The target is a type II toxin-antitoxin system toxin of the RelE/ParE family, from the Parcubacteria group: MFEISFDSRALKDLQTIPRQSALLLSKVLAIMEGNPFAPELRVKKLEDPLVGYRVRKGDYRILFEVVGKKVFVYAIRHRKDAYR

The starting binder was an antibody Fv: VH: DVQLQESGPSLVKPSQTLSLTCSVTGDSITNNPLSWIRKFPGNRLEYMGFVFHYGLALYNPSLKSRISITRDTSKNQYYLDLNSVTTEDTATYYCANGEDFYWGQGTLVTVSA VL: DIVLTQSPATLSVTPGNSVSLSCRASQSVGNALHWYQQKSHESPRLLIKYAKTRHSGIPSRFSGSGSGTDFTLSINSVETEDFGMYFCQQLGFFPDTFGGGTKLEIK

The predicted pose of the binder on its target:
């Protein structure tokens, strides 16, 4: 099992997005505990200057890194922000 | 059907830690978020904390370093610890599903010398 | 924290009549407002979620309206089993907060 941990800014992101969206994202995080690269997540590697990976669910993306058995979530972003 | 049931001591002495268990039947706790909520004498409700179904807990700042919410997925249980209690922590404590918002029966905890 | 003010504190009604219960938030919570019923010695029962969506199994005489700061729970043709306490909960800003309640009682 992987351990999910959050940067303090990502925790704040979870508190400020709509509760329904936060709940959808948390189901993704539960799958990531088993395998952060599970095929159903359709994980994509981020391009420079961004680091790590992203998974999308609904209107939001989870940005994360994996080191050993730890998944480090560093941001939650609205999908519209990806066009910038 | 999913059911929630709170359990733990009904009497706790001041300065001790209040420890409660929420037992879940009918579904895995990895499928559902959970809330801990308490009702004080006089019917005031206070939201204590929220646990996502991946295990992350968010706590009411009013309870800060006194509160801890944990879980054991193999036992299908959540745990509430509230440290350094005073008589003002006397309340009925509920666990509730954090998405569909059905509540356990509640357990009254009295903090008294 | 967001303060929810419920009014009136007590509402007396004859069965068969309709009532409206008010919940006002100290700042906008969008649609993130739930309504509960709680009878003596029972756990809270979710009636309306997200301001307007009736929860599964809740009779159609219950309805919710409003958004932002002003919310209303309406009970059309009150029945004897409807007497008890009613609470609103906001979940737009963590931590969630609850109103002080409205007691619905027989006139």
């Amino acid at each position: 099992m992987f351990e999910i941990s959050f940067d303090s800014r990502a925790l704040k992101d979870l508190q400020t997005i709509p509760r329904q969206s936060a709940l959808l994202l948390s189901k993704v995080l539960a799958i990531m505990e088993g395998n952060p690269f599970a095929p159903e997540l359709r994980v994509k590697k981020l391009e420079d200057p961004l680091v790590g990976y992203r998974v999308r669910k609904g209107d939001y993306r989870i940005l994360f890194e994996v080191v050993g058995k730890k998944v480090f979530v560093y941001a939650i972003r609205h999908r519209k922000d990806a066009y910038r | 059907d999913v059911q929630l049931q709170e359990s733990g001591p009904s009497l706790v002495k001041p300065s001790q830690t209040l420890s409660l268990t929420c037992s879940v039947t009918g579904d895995s706790i990895t499928n559902n978020p959970l809330s801990w909520i308490r009702k004080f004498p006089g019917n005031r409700l206070e939201y204590m904390g929220f646990v996502f179904h991946y295990g992350l807990a968010l706590y009411n700042p009013s309870l800060k370093s006194r509160i801890s919410i944990t879980r054991d997925t193999s036992k299908n249980q959540y745990y509430l610890d509230l440290n350094s209690v005073t008589t003002e922590d006397t309340a009925t404590y509920y666990c509730a599903n954090g998405e569909d918002f059905y509540w356990g029966q509640g357990t009254l905890v009295t903090v008294s010398a | 924290d967001i303060v929810l003010t419920q009014s009136p504190a007590t509402l007396s009604v004859t069965p068969g009549n309709s009532v409206s219960l008010s919940c006002r938030a100290s700042q906008s919570v969008g649609n993130a407002l739930h309504w509960y019923q709680q009878k003596s010695h029972e756990s809270p029962r979710l009636l309306i979620k997200y301001a307007k969506t009736r929860h599964s199994g809740i009779p159609s005489r219950f309805s919710g309206s409003g958004s932002g700061t002003d919310f209303t729970l309406s009970i059309n043709s009150v029945e004897t089993e409807d007497f008890g306490m009613y609470f609103c909960q906001q979940l737009g800003f963590f931590p969630d907060t609850f109103g002080g309640g409205t007691k619905l009682e027989i006139k």

Numbering is sequential along each chain. Binder residues are marked VH or VL, and all others belong to the target. The structures came from modelling, and the effects on binding were computed from them, not measured.

The site was mostly helical. CDR-H2 covered a largely nonpolar surface that included Leu11, Ala22, Leu23, Leu29 and the strand residue Phe6, and also met Gln15 and Ser26. VH Glu99 formed a salt bridge with Lys27, and VL Asp96 formed one with Arg19.

## Variant 1: VH L56I

VH Leu56, in CDR-H2, rested against Phe6 and Leu11. Replacing it with isoleucine left predicted binding about the same, and the starting design was retained. Ile56 kept only Phe6, while VH His53 lost its hydrogen bond to Ser26 and VH Tyr54 left Phe6. These contacts apparently contributed little in this design.

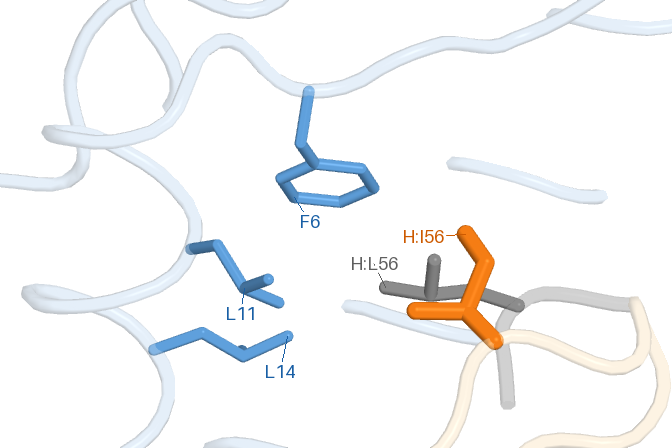
VH L56I near target Phe6, Leu11 and Leu14, with the old side chain gray, the new one orange and target residues blue. Throughout, dashed lines are the polar contacts of just the one model drawn; some don't hold up in repeat predictions, and the text doesn't count them.

## Variant 2: VL Y50P

This substitution replaced a CDR-L2 tyrosine that lay against Gln20. There was no clear predicted gain or loss, so the tyrosine stayed. Proline made no lasting contact with the target, which suggests that the ring's contact with Gln20 was dispensable.

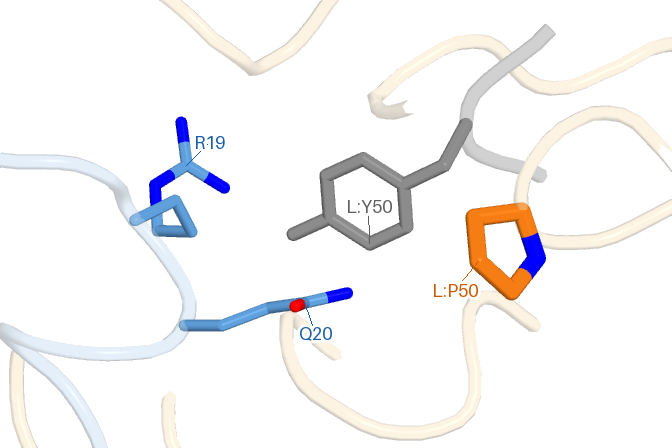
VL Y50P with target Arg19 and Gln20.

## Variant 3: VH H53F and VL F94Q

VH His53, in CDR-H2, hydrogen-bonded to Ser26 and leaned on Lys27, while VL Phe94, in CDR-L3, only grazed Arg19. Together the substitutions gave a predicted gain, and both were carried forward.

VH Phe53 packed against Ile4, Leu29, Ala30 and Glu33, and VL Gln94 brushed the stretch from Gln15 to Pro18. VH Tyr54 moved from Leu29 to Ile4, hydrogen-bonding to its backbone, and VH Phe50 reached Ala22. A phenyl ring plausibly suited the nonpolar patch, and glutamine the exposed backbone, but neither substitution can be credited separately.

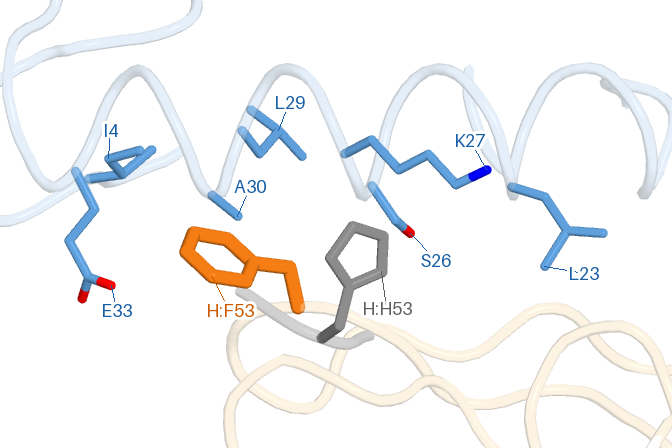
VH H53F with target Ile4, Leu23, Ser26, Lys27, Leu29, Ala30 and Glu33.

## Variant 4: VH G98V

VH Gly98, in CDR-H3, made only slight contact with Leu23. With valine there, predicted binding was far weaker than for the best design so far, and the variant was dropped. The complex could not be modelled reliably, so contacts offered no explanation. Valine branches right beside the backbone, which may have been awkward in this loop.

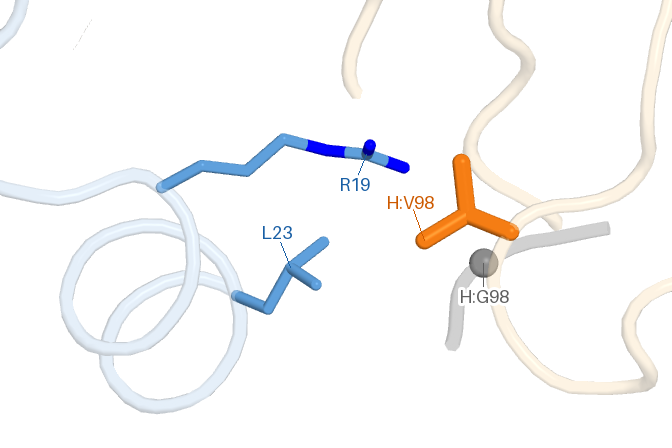
VH G98V with target Arg19 and Leu23.

## Variant 5: VL D96E

VL Asp96, in CDR-L3, lay against Arg19 and formed a salt bridge with it. Lengthening it to glutamate was predicted to strengthen binding, making this the best design so far.

The salt bridge persisted, and Arg19 exchanged its contacts with VH Tyr47 for a hydrogen bond to VH Ser35. VH Phe53 gained Ser26 and VH Tyr54 gained Glu33, while VH Phe50 lost Ala22. The extra methylene probably allowed the charge pair a better geometry.

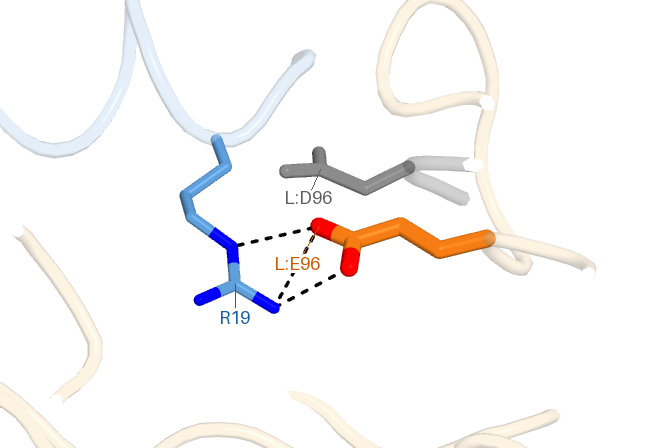
VL D96E with target Arg19.

## Variant 6: VH L58I

VH Leu58, in CDR-H2, sat against Leu14 and Gln15. Its isomer produced a predicted gain and was kept. Ile58 touched the same residues, and VH Phe52 now reached Leu14 too. Moving the branch may have let the neighbouring side chains fit more closely around that leucine.

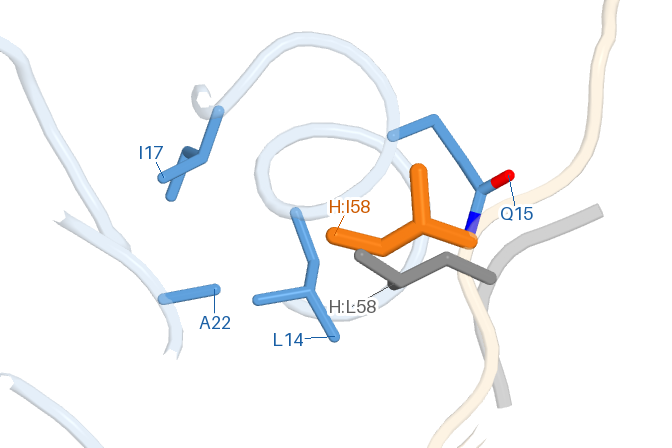
VH L58I with target Leu14, Gln15, Ile17 and Ala22.

## Variant 7: VH G98L

In the best design so far, VH Gly98 hydrogen-bonded to Arg19 through its backbone. Predicted binding was stronger with leucine, and the substitution was carried forward.

Leu98 packed against Arg19, which gained a salt bridge with VH Glu99 but lost contact with VH Ser35, VH Phe101 and VL Leu91. VH Phe52 reached Leu23, and VL Tyr50 hydrogen-bonded to Gln20. Leucine branches farther out than valine and may therefore have reached the arginine without crowding the loop. However, valine was tried before the VL D96E and VH L58I substitutions, so shape was not the only difference.

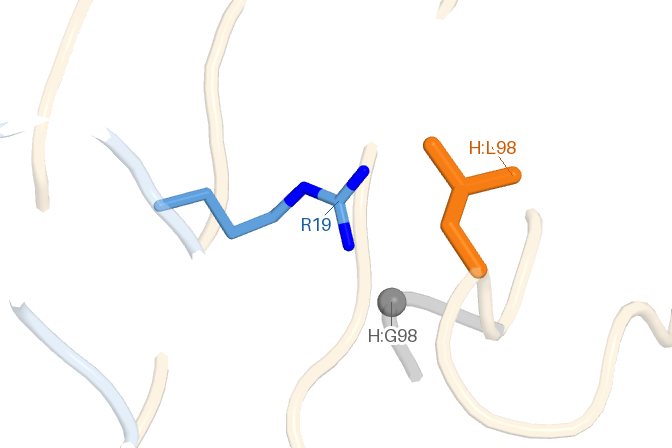
VH G98L with target Arg19, the old binder overlaid on the new pose.

## Variant 8: VL L91S

VL Leu91, in CDR-L3, skimmed Pro18, Arg19 and Gln20. Serine caused a large predicted loss and was rejected. It still grazed Arg19 and Gln20, but VL Gln94 lost a hydrogen bond to the Gln15 backbone. Since the leucine had so little direct contact, its nonpolar bulk may have served to support the loop.

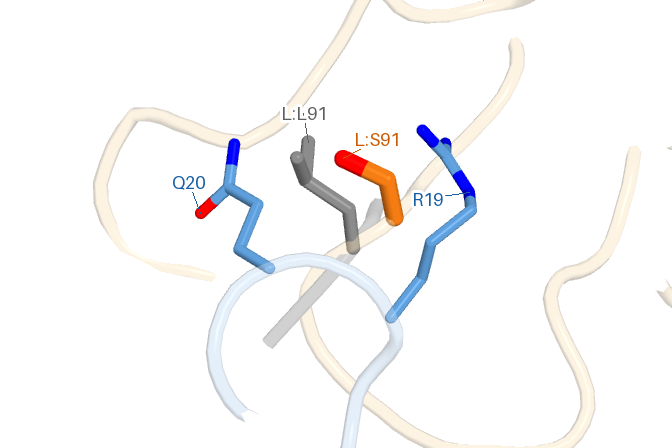
VL L91S with target Arg19 and Gln20.

## Variant 9: VH A57I

VH Ala57, in CDR-H2, used its backbone to hydrogen-bond to Gln15. Isoleucine was predicted to weaken binding greatly, so alanine remained. The hydrogen bond survived, but VH Phe52 lost Leu23, and VH Phe53 lost Leu29 and Ala30. The bulkier residue probably shifted the loop and loosened its aromatic packing.

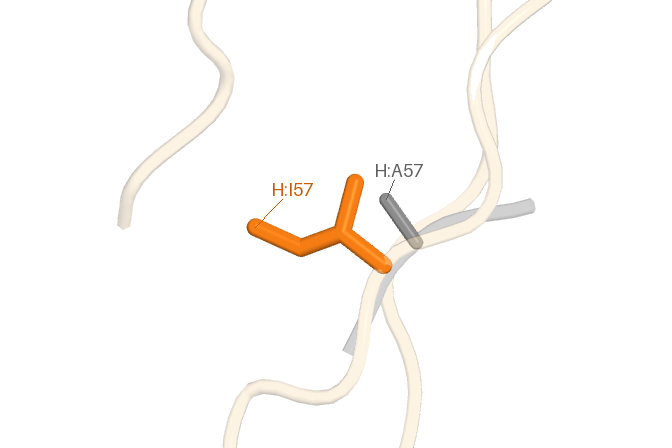
Close-up of VH A57I, with no target residue near enough to be drawn.

## Variant 10: VH Y54K

VH Tyr54, in CDR-H2, packed against Ile4 and Glu33 and hydrogen-bonded to the latter. Lysine brought a predicted gain, and this variant became the best design so far. Lys54 gave up the packing and formed a salt bridge with Glu33. A complementary charge seems to have been worth more here than the ring.

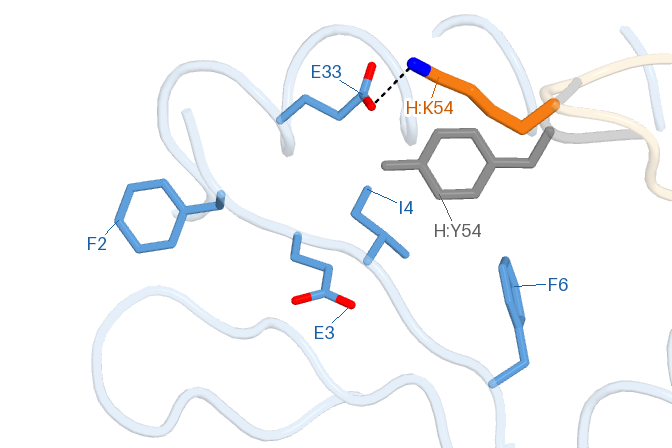
VH Y54K with target Phe2, Glu3, Ile4, Phe6 and Glu33.

## Variant 11: VL L91V

VL Leu91 was now in light contact with Pro18 and Arg19. Shortening it to valine made little difference to predicted binding, and leucine was retained. Val91 only brushed Arg19. Set beside the serine result, this suggests a need for some nonpolar bulk rather than for a particular target contact.

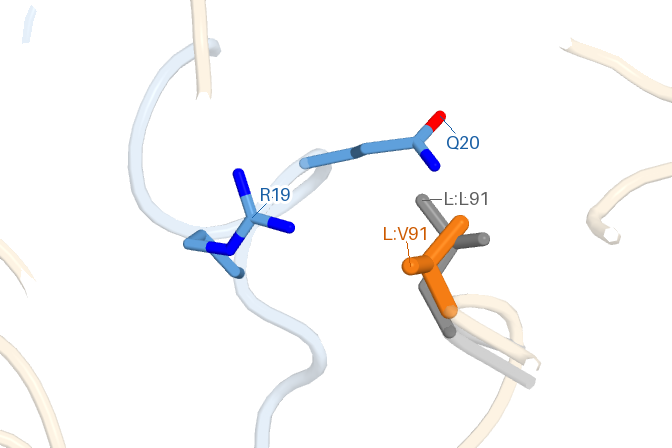
VL L91V with target Arg19 and Gln20.

## Variant 12: VL F93S

VL Phe93, in CDR-L3, just reached Pro18. Predicted binding was essentially unchanged with serine, which was not adopted. The contact with Pro18 remained faint, so the ring had probably added little.

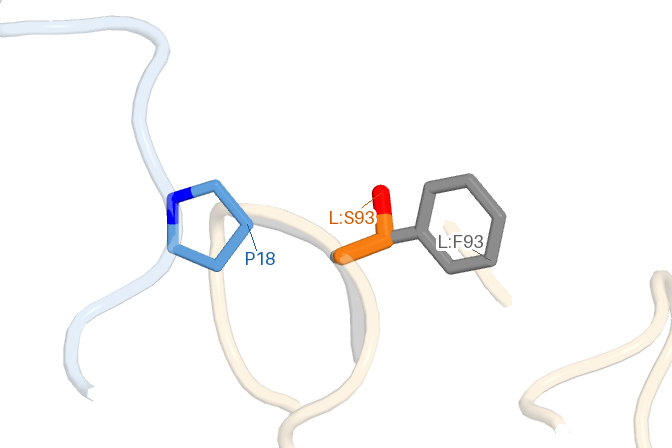
VL F93S with target Pro18.

## Variant 13: VL G92M

The neighbouring VL Gly92 also grazed Pro18. Methionine gave no appreciable predicted change, and glycine stayed. Although VH Phe50 regained Ala22, Met92 itself hardly met Pro18, suggesting that the long side chain found nothing to fill.

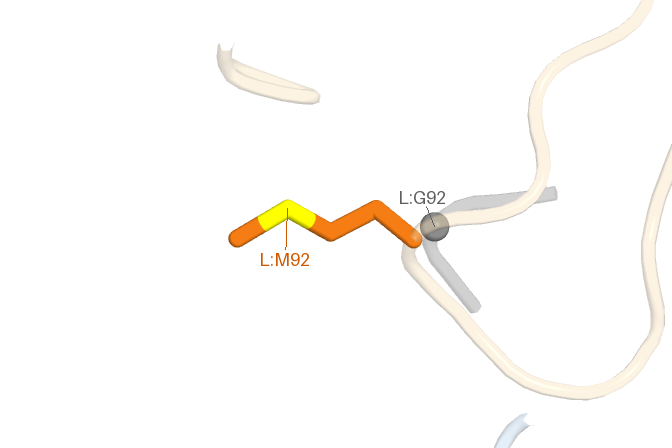
Close-up of VL G92M, with no target residue near enough to be drawn.

## Variant 14: VH P33V

VH Pro33, in CDR-H1, packed against Leu23. Changing it to valine resulted in a predicted loss, and proline was kept. Val33 still met Leu23, but VH Phe52 no longer did. A new hydrogen bond from VH Tyr47 to Arg19 and contact between VH Phe50 and Ala22 evidently did not compensate. Proline's compact ring may have helped both side chains fit against Leu23.

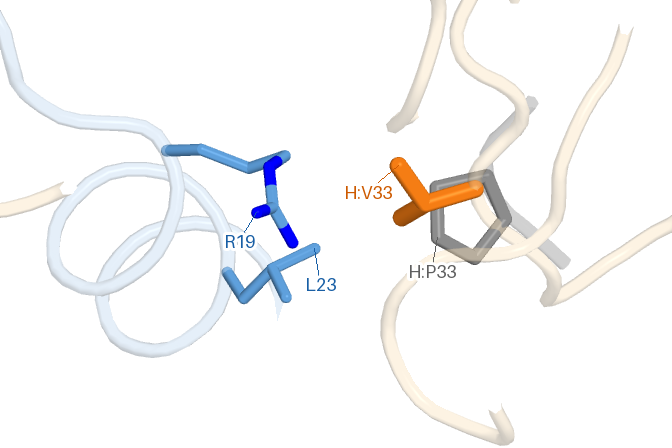
VH P33V with target Arg19 and Leu23.

## Variant 15: VH P33L

Leucine was next placed at VH Pro33, the same contact with Leu23. Predicted binding was weaker, and the variant was set aside. Leu33 touched Arg19 as well as Leu23, VH Tyr47 and VH Phe50 made the same gains as with valine, and VH Phe53 reached Phe6. Yet VH Phe52 lost Leu23 and Ser26, and VH Leu56 lost Leu14. Both replacements for proline thus seem to have disturbed CDR-H2 packing.

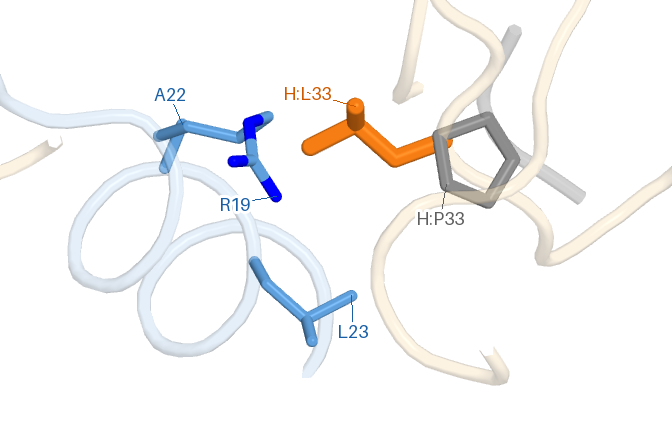
VH P33L with target Arg19, Ala22 and Leu23.

## The final design and its target

The best design overall was variant 10, which combined VH H53F, Y54K, L58I and G98L with VL F94Q and D96E. Its interface was modelled with confidence, and its predicted binding was far stronger than that of the starting design.

Final sequence: VH: DVQLQESGPSLVKPSQTLSLTCSVTGDSITNNPLSWIRKFPGNRLEYMGFVFFKGLAIYNPSLKSRISITRDTSKNQYYLDLNSVTTEDTATYYCANLEDFYWGQGTLVTVSA VL: DIVLTQSPATLSVTPGNSVSLSCRASQSVGNALHWYQQKSHESPRLLIKYAKTRHSGIPSRFSGSGSGTDFTLSINSVETEDFGMYFCQQLGFQPETFGGGTKLEIK

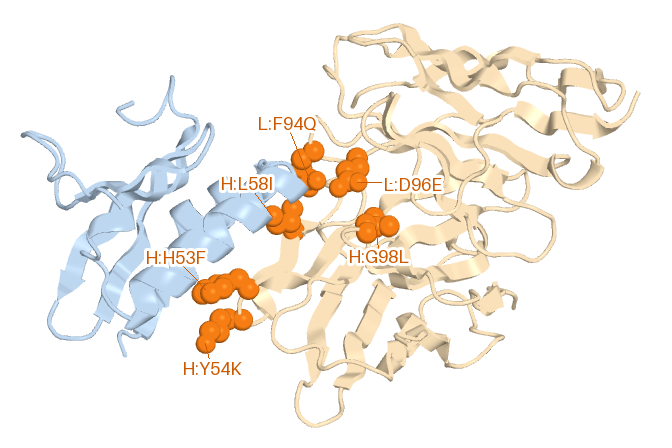
The final complex, with the target pale blue, the binder pale orange and side chains that differ from the start as orange spheres.

The predictions favored a nonpolar CDR-H2 face, with VH Phe52 and Phe53 along the helix from Ala22 to Ala30, VH Leu56 on Phe6 and Leu14, and VH Ile58 on Leu14 and Gln15. Gln15 also took hydrogen bonds from the backbones of VH Ala57 and Tyr59, and one to its own backbone from VL Gln94.

The target's charges were best met by opposite ones. Arg19 paired with VL Glu96 and VH Glu99, with VH Leu98 alongside, and Glu33 paired with VH Lys54.

The predictions also favored keeping proline at VH 33, a small residue at VH 57 and a nonpolar one at VL 91, while avoiding valine at VH 98. The substitutions tried at VL 50, 92 and 93 made little predicted difference.